# Nanobody side chains against a Hahella HNH domain-containing protein

The target was an HNH domain-containing protein from Hahella.

Target sequence: MLDSERNYPRDIDGCQLCRRDVPSLTRHHLIPKTLHGKKNIRRQYDRDYLNKAIVWVCRPCHSFIHGLKSESELATYYNSLESLRALPEVQEFAQWLGSKPAGFSPKKKLRKKGG

Starting nanobody, numbered sequentially rather than by an antibody scheme: QVQLQESGGGTVQPGGSLKLSCSAAPETTSLIAMMGWFRQAPGQEREFVAGIVLSIDYTYYADSVKGRFTISRDNAMNAVYLQMNSVKAEDTAVYYCAAAGNVRPLSSESGFDYWGQGTQVTVSS

All structures and binding changes here were computed by a model, not measured in the lab.

## Positions in CDR3 and CDR2

The N102K mutant, modelled with the target, seemed a weaker binder than the starting design. The binder's Asn102, in CDR3, had hydrogen-bonded to the backbone of target Tyr77. With lysine, the model could not place the nanobody reliably. A long, charged side chain may have fitted poorly where a short, neutral one had sat.

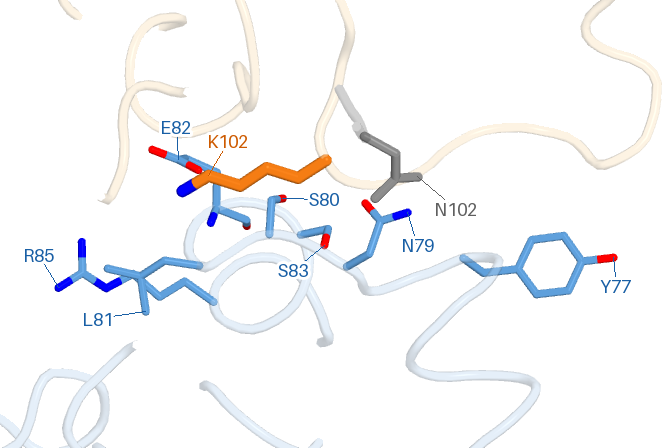
N102K laid onto the earlier design's pose near target Tyr77 and Asn79, with the old side chain gray, the new one orange and target residues blue. Here and below, any dashes link polar atoms that lie close in one sampled model; only those that persist from model to model count as bonds in the text.

For Y58I, in CDR2, the prediction was a large loss of affinity. The binder's Tyr58 had hydrogen-bonded to target Asp46 and Asp48 while resting against Asp48, Tyr49 and Lys52. Isoleucine has neither a broad ring nor a hydroxyl for such a mixed polar and aromatic patch, and no dependable binding mode emerged.

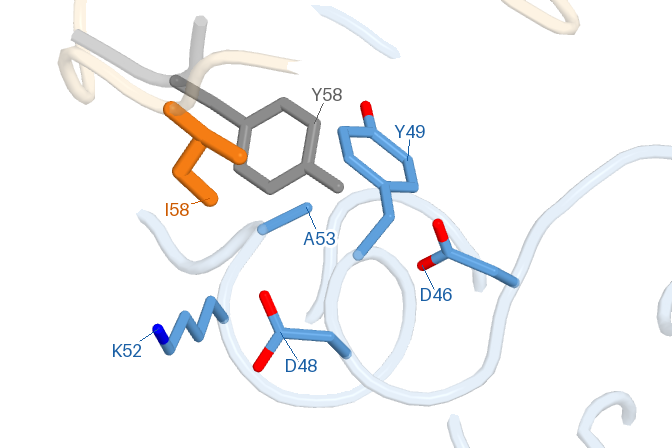
Y58I with target Asp46, Asp48, Tyr49, Lys52 and Ala53.

L54F, S55W and N102S together sent predicted binding far down. On the binder, Leu54 had grazed target Glu82, Ser55 had leaned on target Leu81, and Asn102 had bonded to the target backbone. The mutant had no trustworthy placement. Adjacent aromatic rings may have crowded CDR2, but no single change could be blamed.

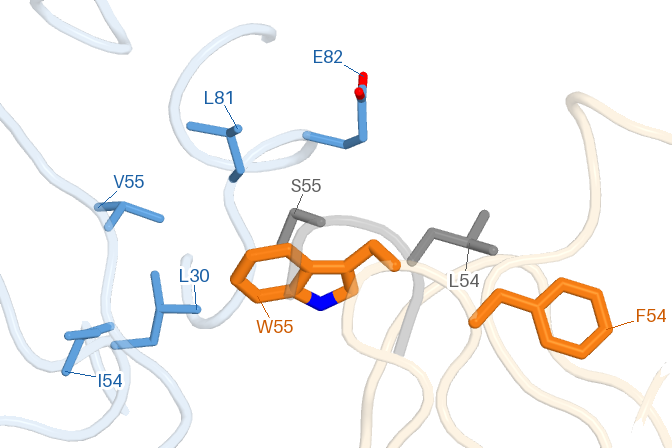
S55W and L54F with target Leu30, Ile54, Val55, Leu81 and Glu82.

With Y58L, modelled binding appeared greatly diminished. Leucine branches farther from the backbone than isoleucine, but it likewise cannot hydrogen-bond to the target's aspartates, and the complex was again uncertain. Hydrophobic bulk alone apparently did not replace tyrosine in this design.

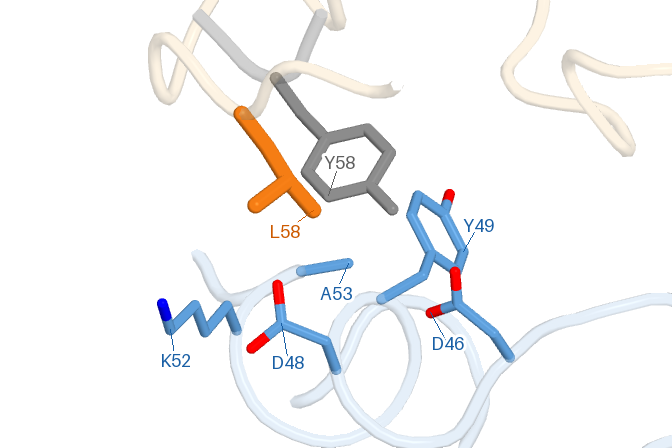
Y58L with target Asp46, Asp48, Tyr49, Lys52 and Ala53.

The computed verdict on Y58N was strongly unfavorable. Asparagine can donate hydrogen bonds, but it is much shorter than tyrosine and offers little surface to target Tyr49 and Lys52. The model found no convincing arrangement, suggesting that polarity alone was also insufficient. The starting sequence remained the working design.

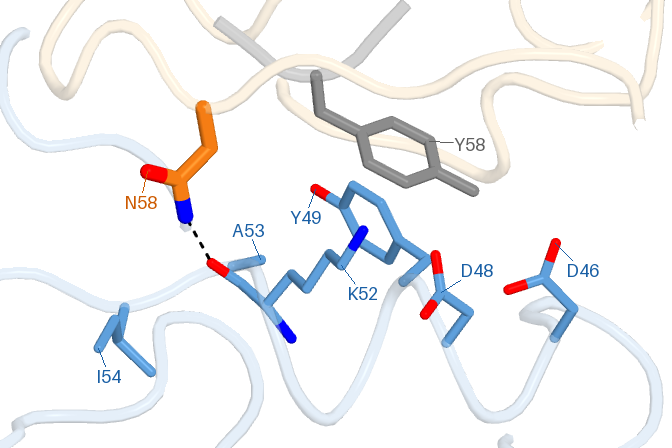
Y58N with target Asp46, Asp48, Tyr49 and Lys52.

## CDR2 and the neighbouring loops

The I56V mutant was predicted to be a stronger binder. Valine, one carbon smaller than isoleucine, kept this CDR2 position against target Ala53, while the binder's Ser55 gained a hydrogen bond to target Glu82. The smaller side chain may have let the loop settle more favorably. I56V was carried into the working design.

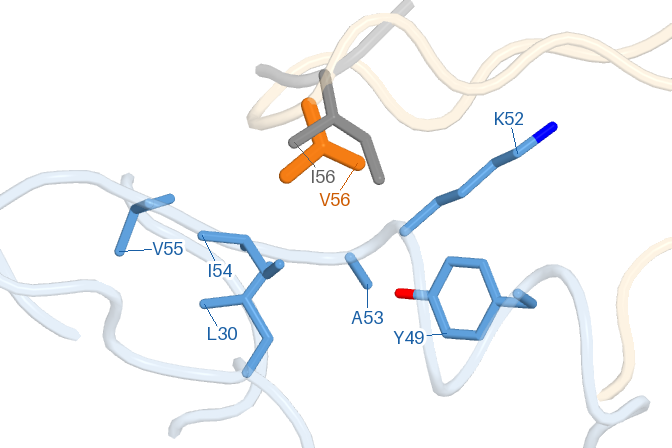
I56V with target Leu30, Tyr49, Ala53 and Val55.

T29V probably made no real difference to predicted affinity. The binder's Thr29, in CDR1, had only brushed target Glu82, and valine made no lasting contact. Trading a hydroxyl for a methyl group evidently mattered little at the rim, and the change was not kept.

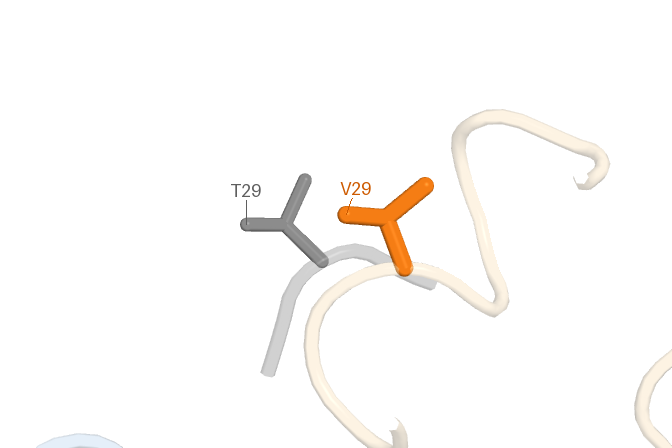
T29V, with no target residue close enough to be drawn.

Y58I, now made alongside Val56, left predicted binding about level with the working design. Here the binder's Tyr58 had hydrogen-bonded to target Asp48 but not Asp46. Isoleucine gave up Asp48, retained contact with target Tyr49 and Lys52, and added Ala53. Nonpolar contact may have compensated, although the contacts did not explain why the same change had fared so differently before. Tyrosine stayed.

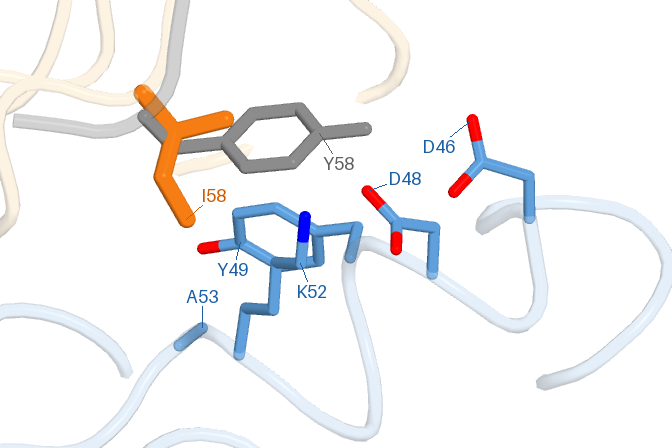
Y58I with target Asp48, Tyr49, Lys52 and Ala53.

In the presence of A33S, S55E and Y58D, modelled binding appeared much weaker. The binder's Ala33 had lightly touched target Ser80 and Glu82. Its Ser55 had hydrogen-bonded to target Glu82 and the Leu81 backbone, and its Tyr58 to target Asp48. No reliable complex was obtained. Placing acidic side chains opposite acidic ones plausibly caused repulsion, though none of the changes was tested alone.

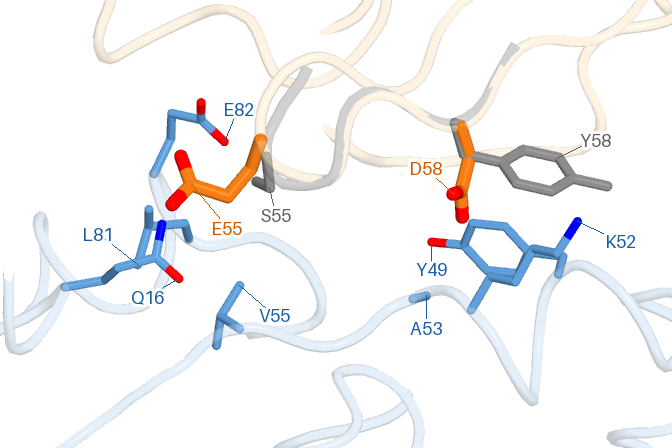
Y58D and S55E laid onto the earlier design's pose, with target Tyr49, Lys52, Leu81 and Glu82.

For A33L, L54F and L106Y together, the predicted outcome was unfavorable. The binder's Leu33 pressed against target Glu82 more than alanine had, while Phe54 lost leucine's faint contact with it. In CDR3, Tyr106 lay against target Gln44, whereas leucine had met Tyr49. The binder also lost the hydrogen bonds from Ser55 to target Leu81 and Glu82, and from the Val103 backbone to target Asn79. The combined bulk may have displaced both loops.

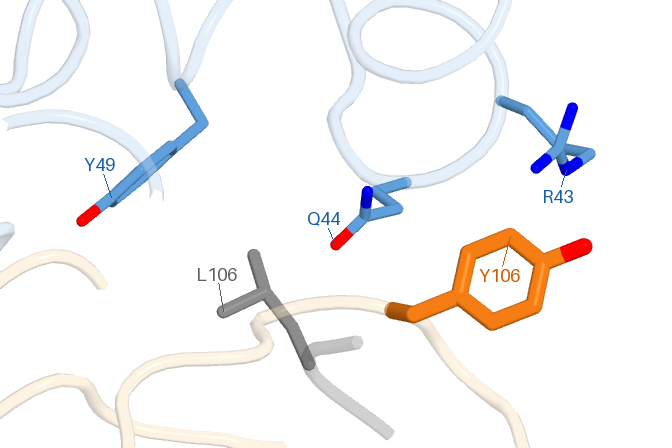
L106Y with target Arg43, Gln44 and Tyr49.

## Around target Gln44 and Tyr49

Modelled in complex with the target, the P105N mutant seemed a much stronger binder. The binder's Pro105, in CDR3, had only skimmed target Gln44. Asn105 lay against it and hydrogen-bonded to it through its own backbone. The binder's Leu106 gained a main-chain hydrogen bond with the Gln44 backbone, and its Asn102 gained bonds to target Asn79 and the Thr76 backbone. Proline restricts the chain and lacks an amide hydrogen, so asparagine probably allowed a shape better suited to backbone pairing. P105N joined the working design.

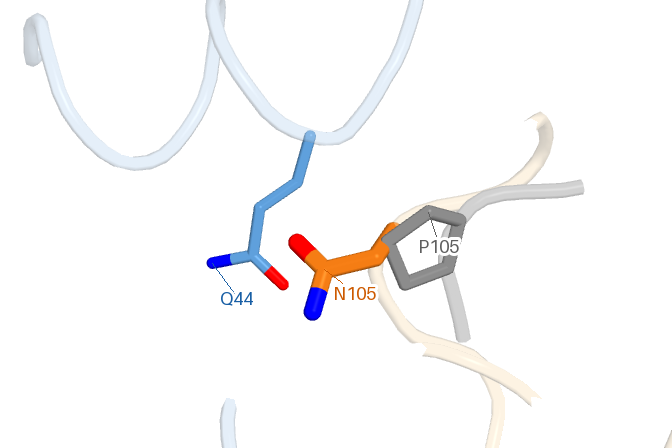
P105N with target Gln44.

On this new background, Y58I was expected to cost a great deal of affinity. The binder's Tyr58 had been hydrogen-bonding to target Asp46, Asp48 and the Tyr49 backbone, besides lying against Asp48, Tyr49 and Lys52. With isoleucine, the docking became uncertain. Isoleucine had been tolerated only where tyrosine lacked the Asp46 bond, so tyrosine's value may have depended on how fully the rest of the design let it engage.

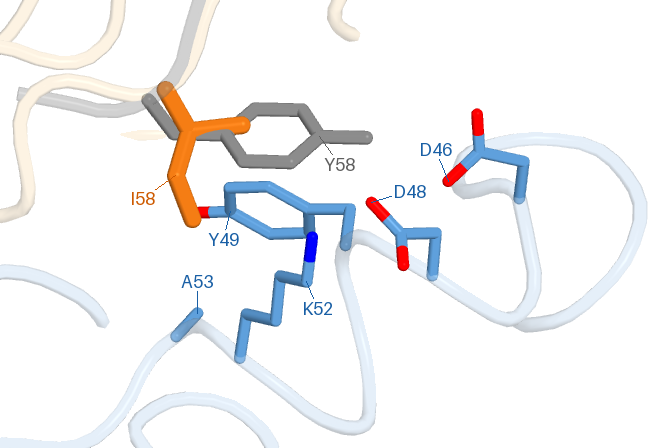
Y58I with target Asp46, Asp48, Tyr49 and Lys52.

N105R brought predicted binding down relative to the working design. Arginine kept only a glancing contact with target Gln44, and the backbone hydrogen bond at this position disappeared. So did the bonds from binder Leu106 to target Gln44 and from binder Asn102 to target Thr76. Arginine also has an amide hydrogen, so merely avoiding proline seemed insufficient. Asparagine's compact size or backbone preferences probably mattered too.

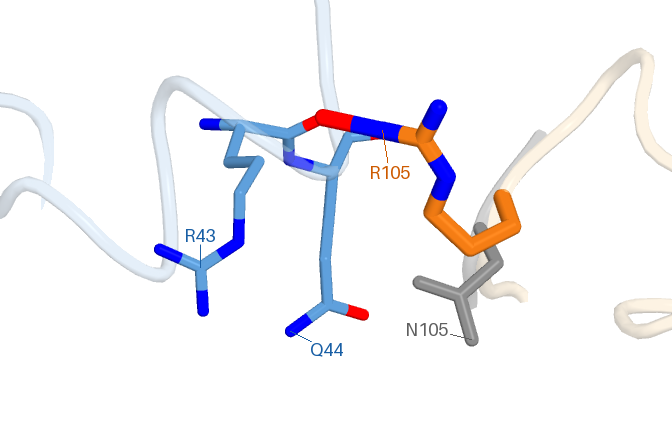
N105R with target Arg43 and Gln44.

## Positions across the three loops

With S30R, V53A and S55G, modelled binding appeared essentially unaffected. The binder's Arg30, like serine before it, only grazed target Glu82, and its Ala53 retained little of valine's contact with target Tyr49. Gly55 lost serine's contacts with target Leu81 but bonded to Glu82 through its backbone. The binder's Tyr58 also lost its bond to target Asp46. The contacts did not explain why these losses cost so little, and the changes were not kept.

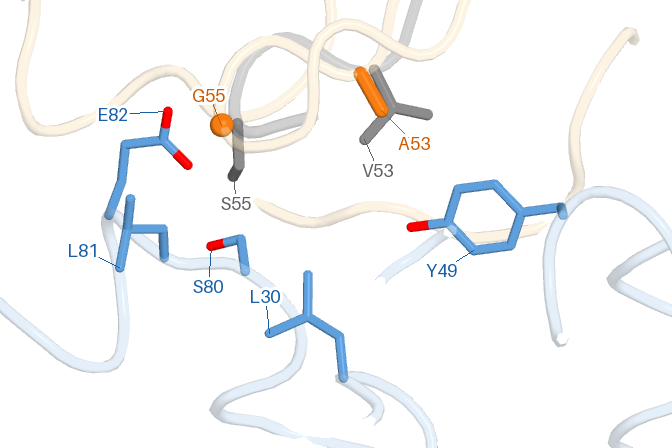
S55G and V53A with target Tyr49, Leu81 and Glu82.

The computed verdict on M34A, G101F and N102V was favorable. Binder position 34 had no persistent target contact before or after, and Phe101 added only a light touch on target Ser80. Val102 gave up asparagine's hydrogen bonds for slight contacts with target Thr76, Tyr77 and Asn79, while binder Tyr58 lost its bond to target Asp46.

These contacts did not account for the gain. Replacing a flexible glycine and adding a branched valine might have steadied CDR3, but no change could be credited individually. The Asn102 hydrogen bonds were at least dispensable in this combination, and all three changes entered the working design.

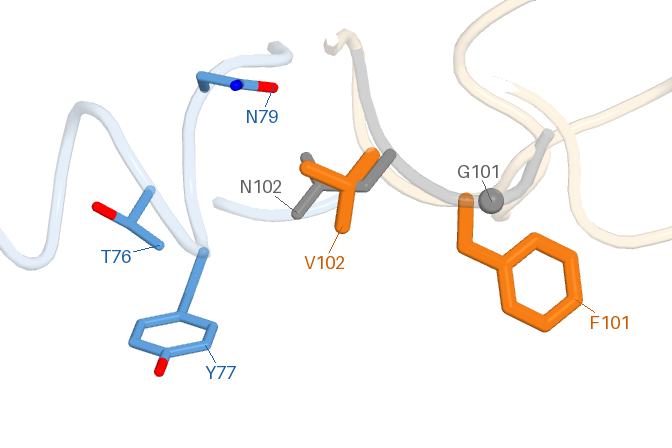
N102V and G101F with target Thr76, Tyr77 and Asn79.

The mutant carrying R104P, N105L and S110E was predicted to be a far weaker binder. The binder's Arg104 had brushed target Gln44 and Tyr45, and proline brushed only Tyr45. Leu105 still rested on Gln44 but lacked the backbone hydrogen bond, and position 110 stayed out of steady contact. Binder Val103 gained contact with target Asn79, evidently without compensating. Proline, the loss of asparagine, or both may have distorted CDR3.

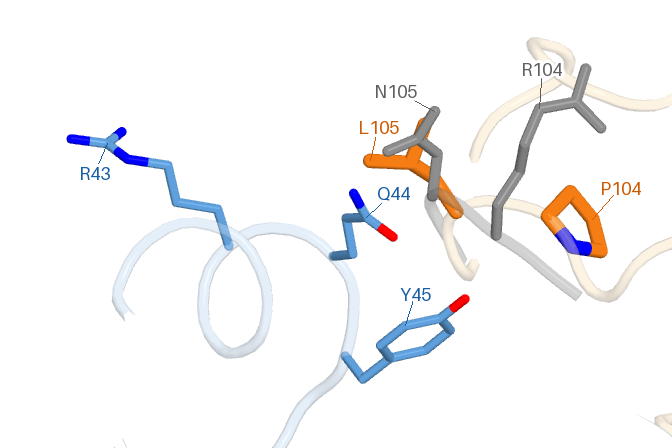
N105L and R104P with target Arg43, Gln44 and Tyr45.

## CDR2 beside target Tyr49 and Glu82

For V53L, the model pointed to a large loss of affinity. Leucine contacted target Tyr49 as valine had, but the binder's Val103 lost its own contact with that ring, and its Leu106 lost the backbone bond to target Gln44. Both CDR2 and CDR3 met Tyr49, so a longer side chain from one loop probably pushed the other aside. Alanine, by contrast, had been tolerated here in a combined mutant.

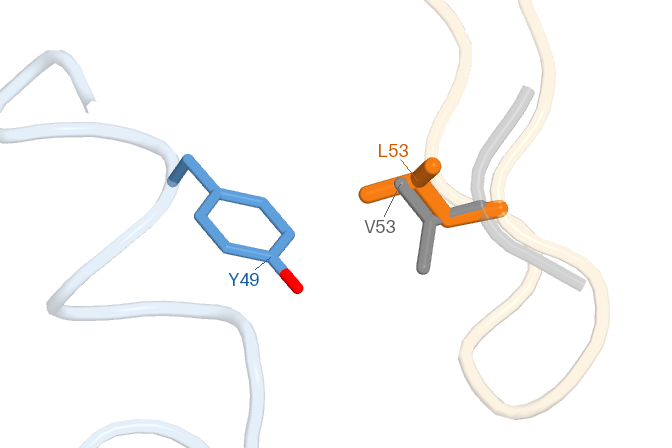
V53L with target Tyr49.

S55H lowered predicted binding. Histidine hydrogen-bonded to target Glu82 and lay against it, but gave up serine's contact and backbone bond with target Leu81. The binder's Tyr58 regained its bond to target Asp46, while its Val56 came away from target Ala53. The ring may have been too large to let CDR2 sit close, and serine stayed.

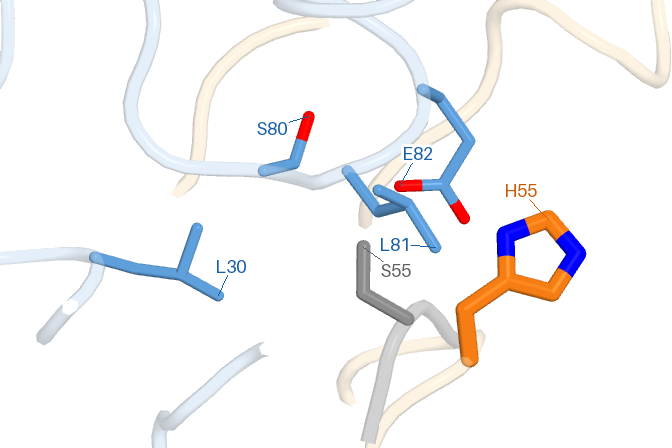
S55H with target Leu30, Ser80, Leu81 and Glu82.

## The interface as a whole

The best design combined M34A, I56V, G101F, N102V and P105N. It was predicted to bind far better than the starting nanobody, and its interface was modelled with confidence.

Final sequence: QVQLQESGGGTVQPGGSLKLSCSAAPETTSLIAAMGWFRQAPGQEREFVAGIVLSVDYTYYADSVKGRFTISRDNAMNAVYLQMNSVKAEDTAVYYCAAAFVVRNLSSESGFDYWGQGTQVTVSS

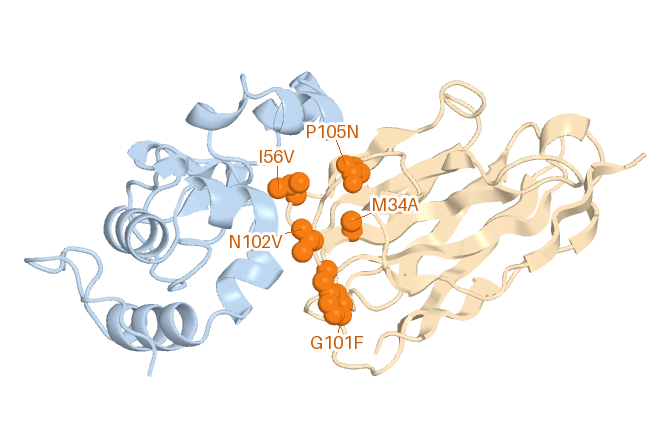
The whole final complex, with the target pale blue, the binder pale orange and side chains that differ from the start as orange spheres.

In CDR3, the predictions favored backbone hydrogen bonding: binder Val103 to target Tyr45 and Asn79, and binder Asn105 and Leu106 to target Gln44. Asparagine was the preferred residue at 105, and the nonpolar Val103 and Leu106 both rested on target Tyr49. Ala34, Phe101 and Val102 were supported only as a group.

In CDR2, the predictions favored compact residues beside one aromatic anchor. The binder's Val53 met target Tyr49, its Ser55 bonded to target Leu81 and Glu82, and its Val56 sat against target Ala53. Tyr58 supplied both a hydrogen bond to target Asp48 and a ring against target Tyr49 and Lys52, and no replacement improved on it.

The predictions argued against extra bulk at binder positions 53 and 55, lysine at 102, and proline or arginine at 105. Less certainly, because they came from combined changes, they also disfavored proline at 104 and acidic side chains facing target Asp48 and Glu82.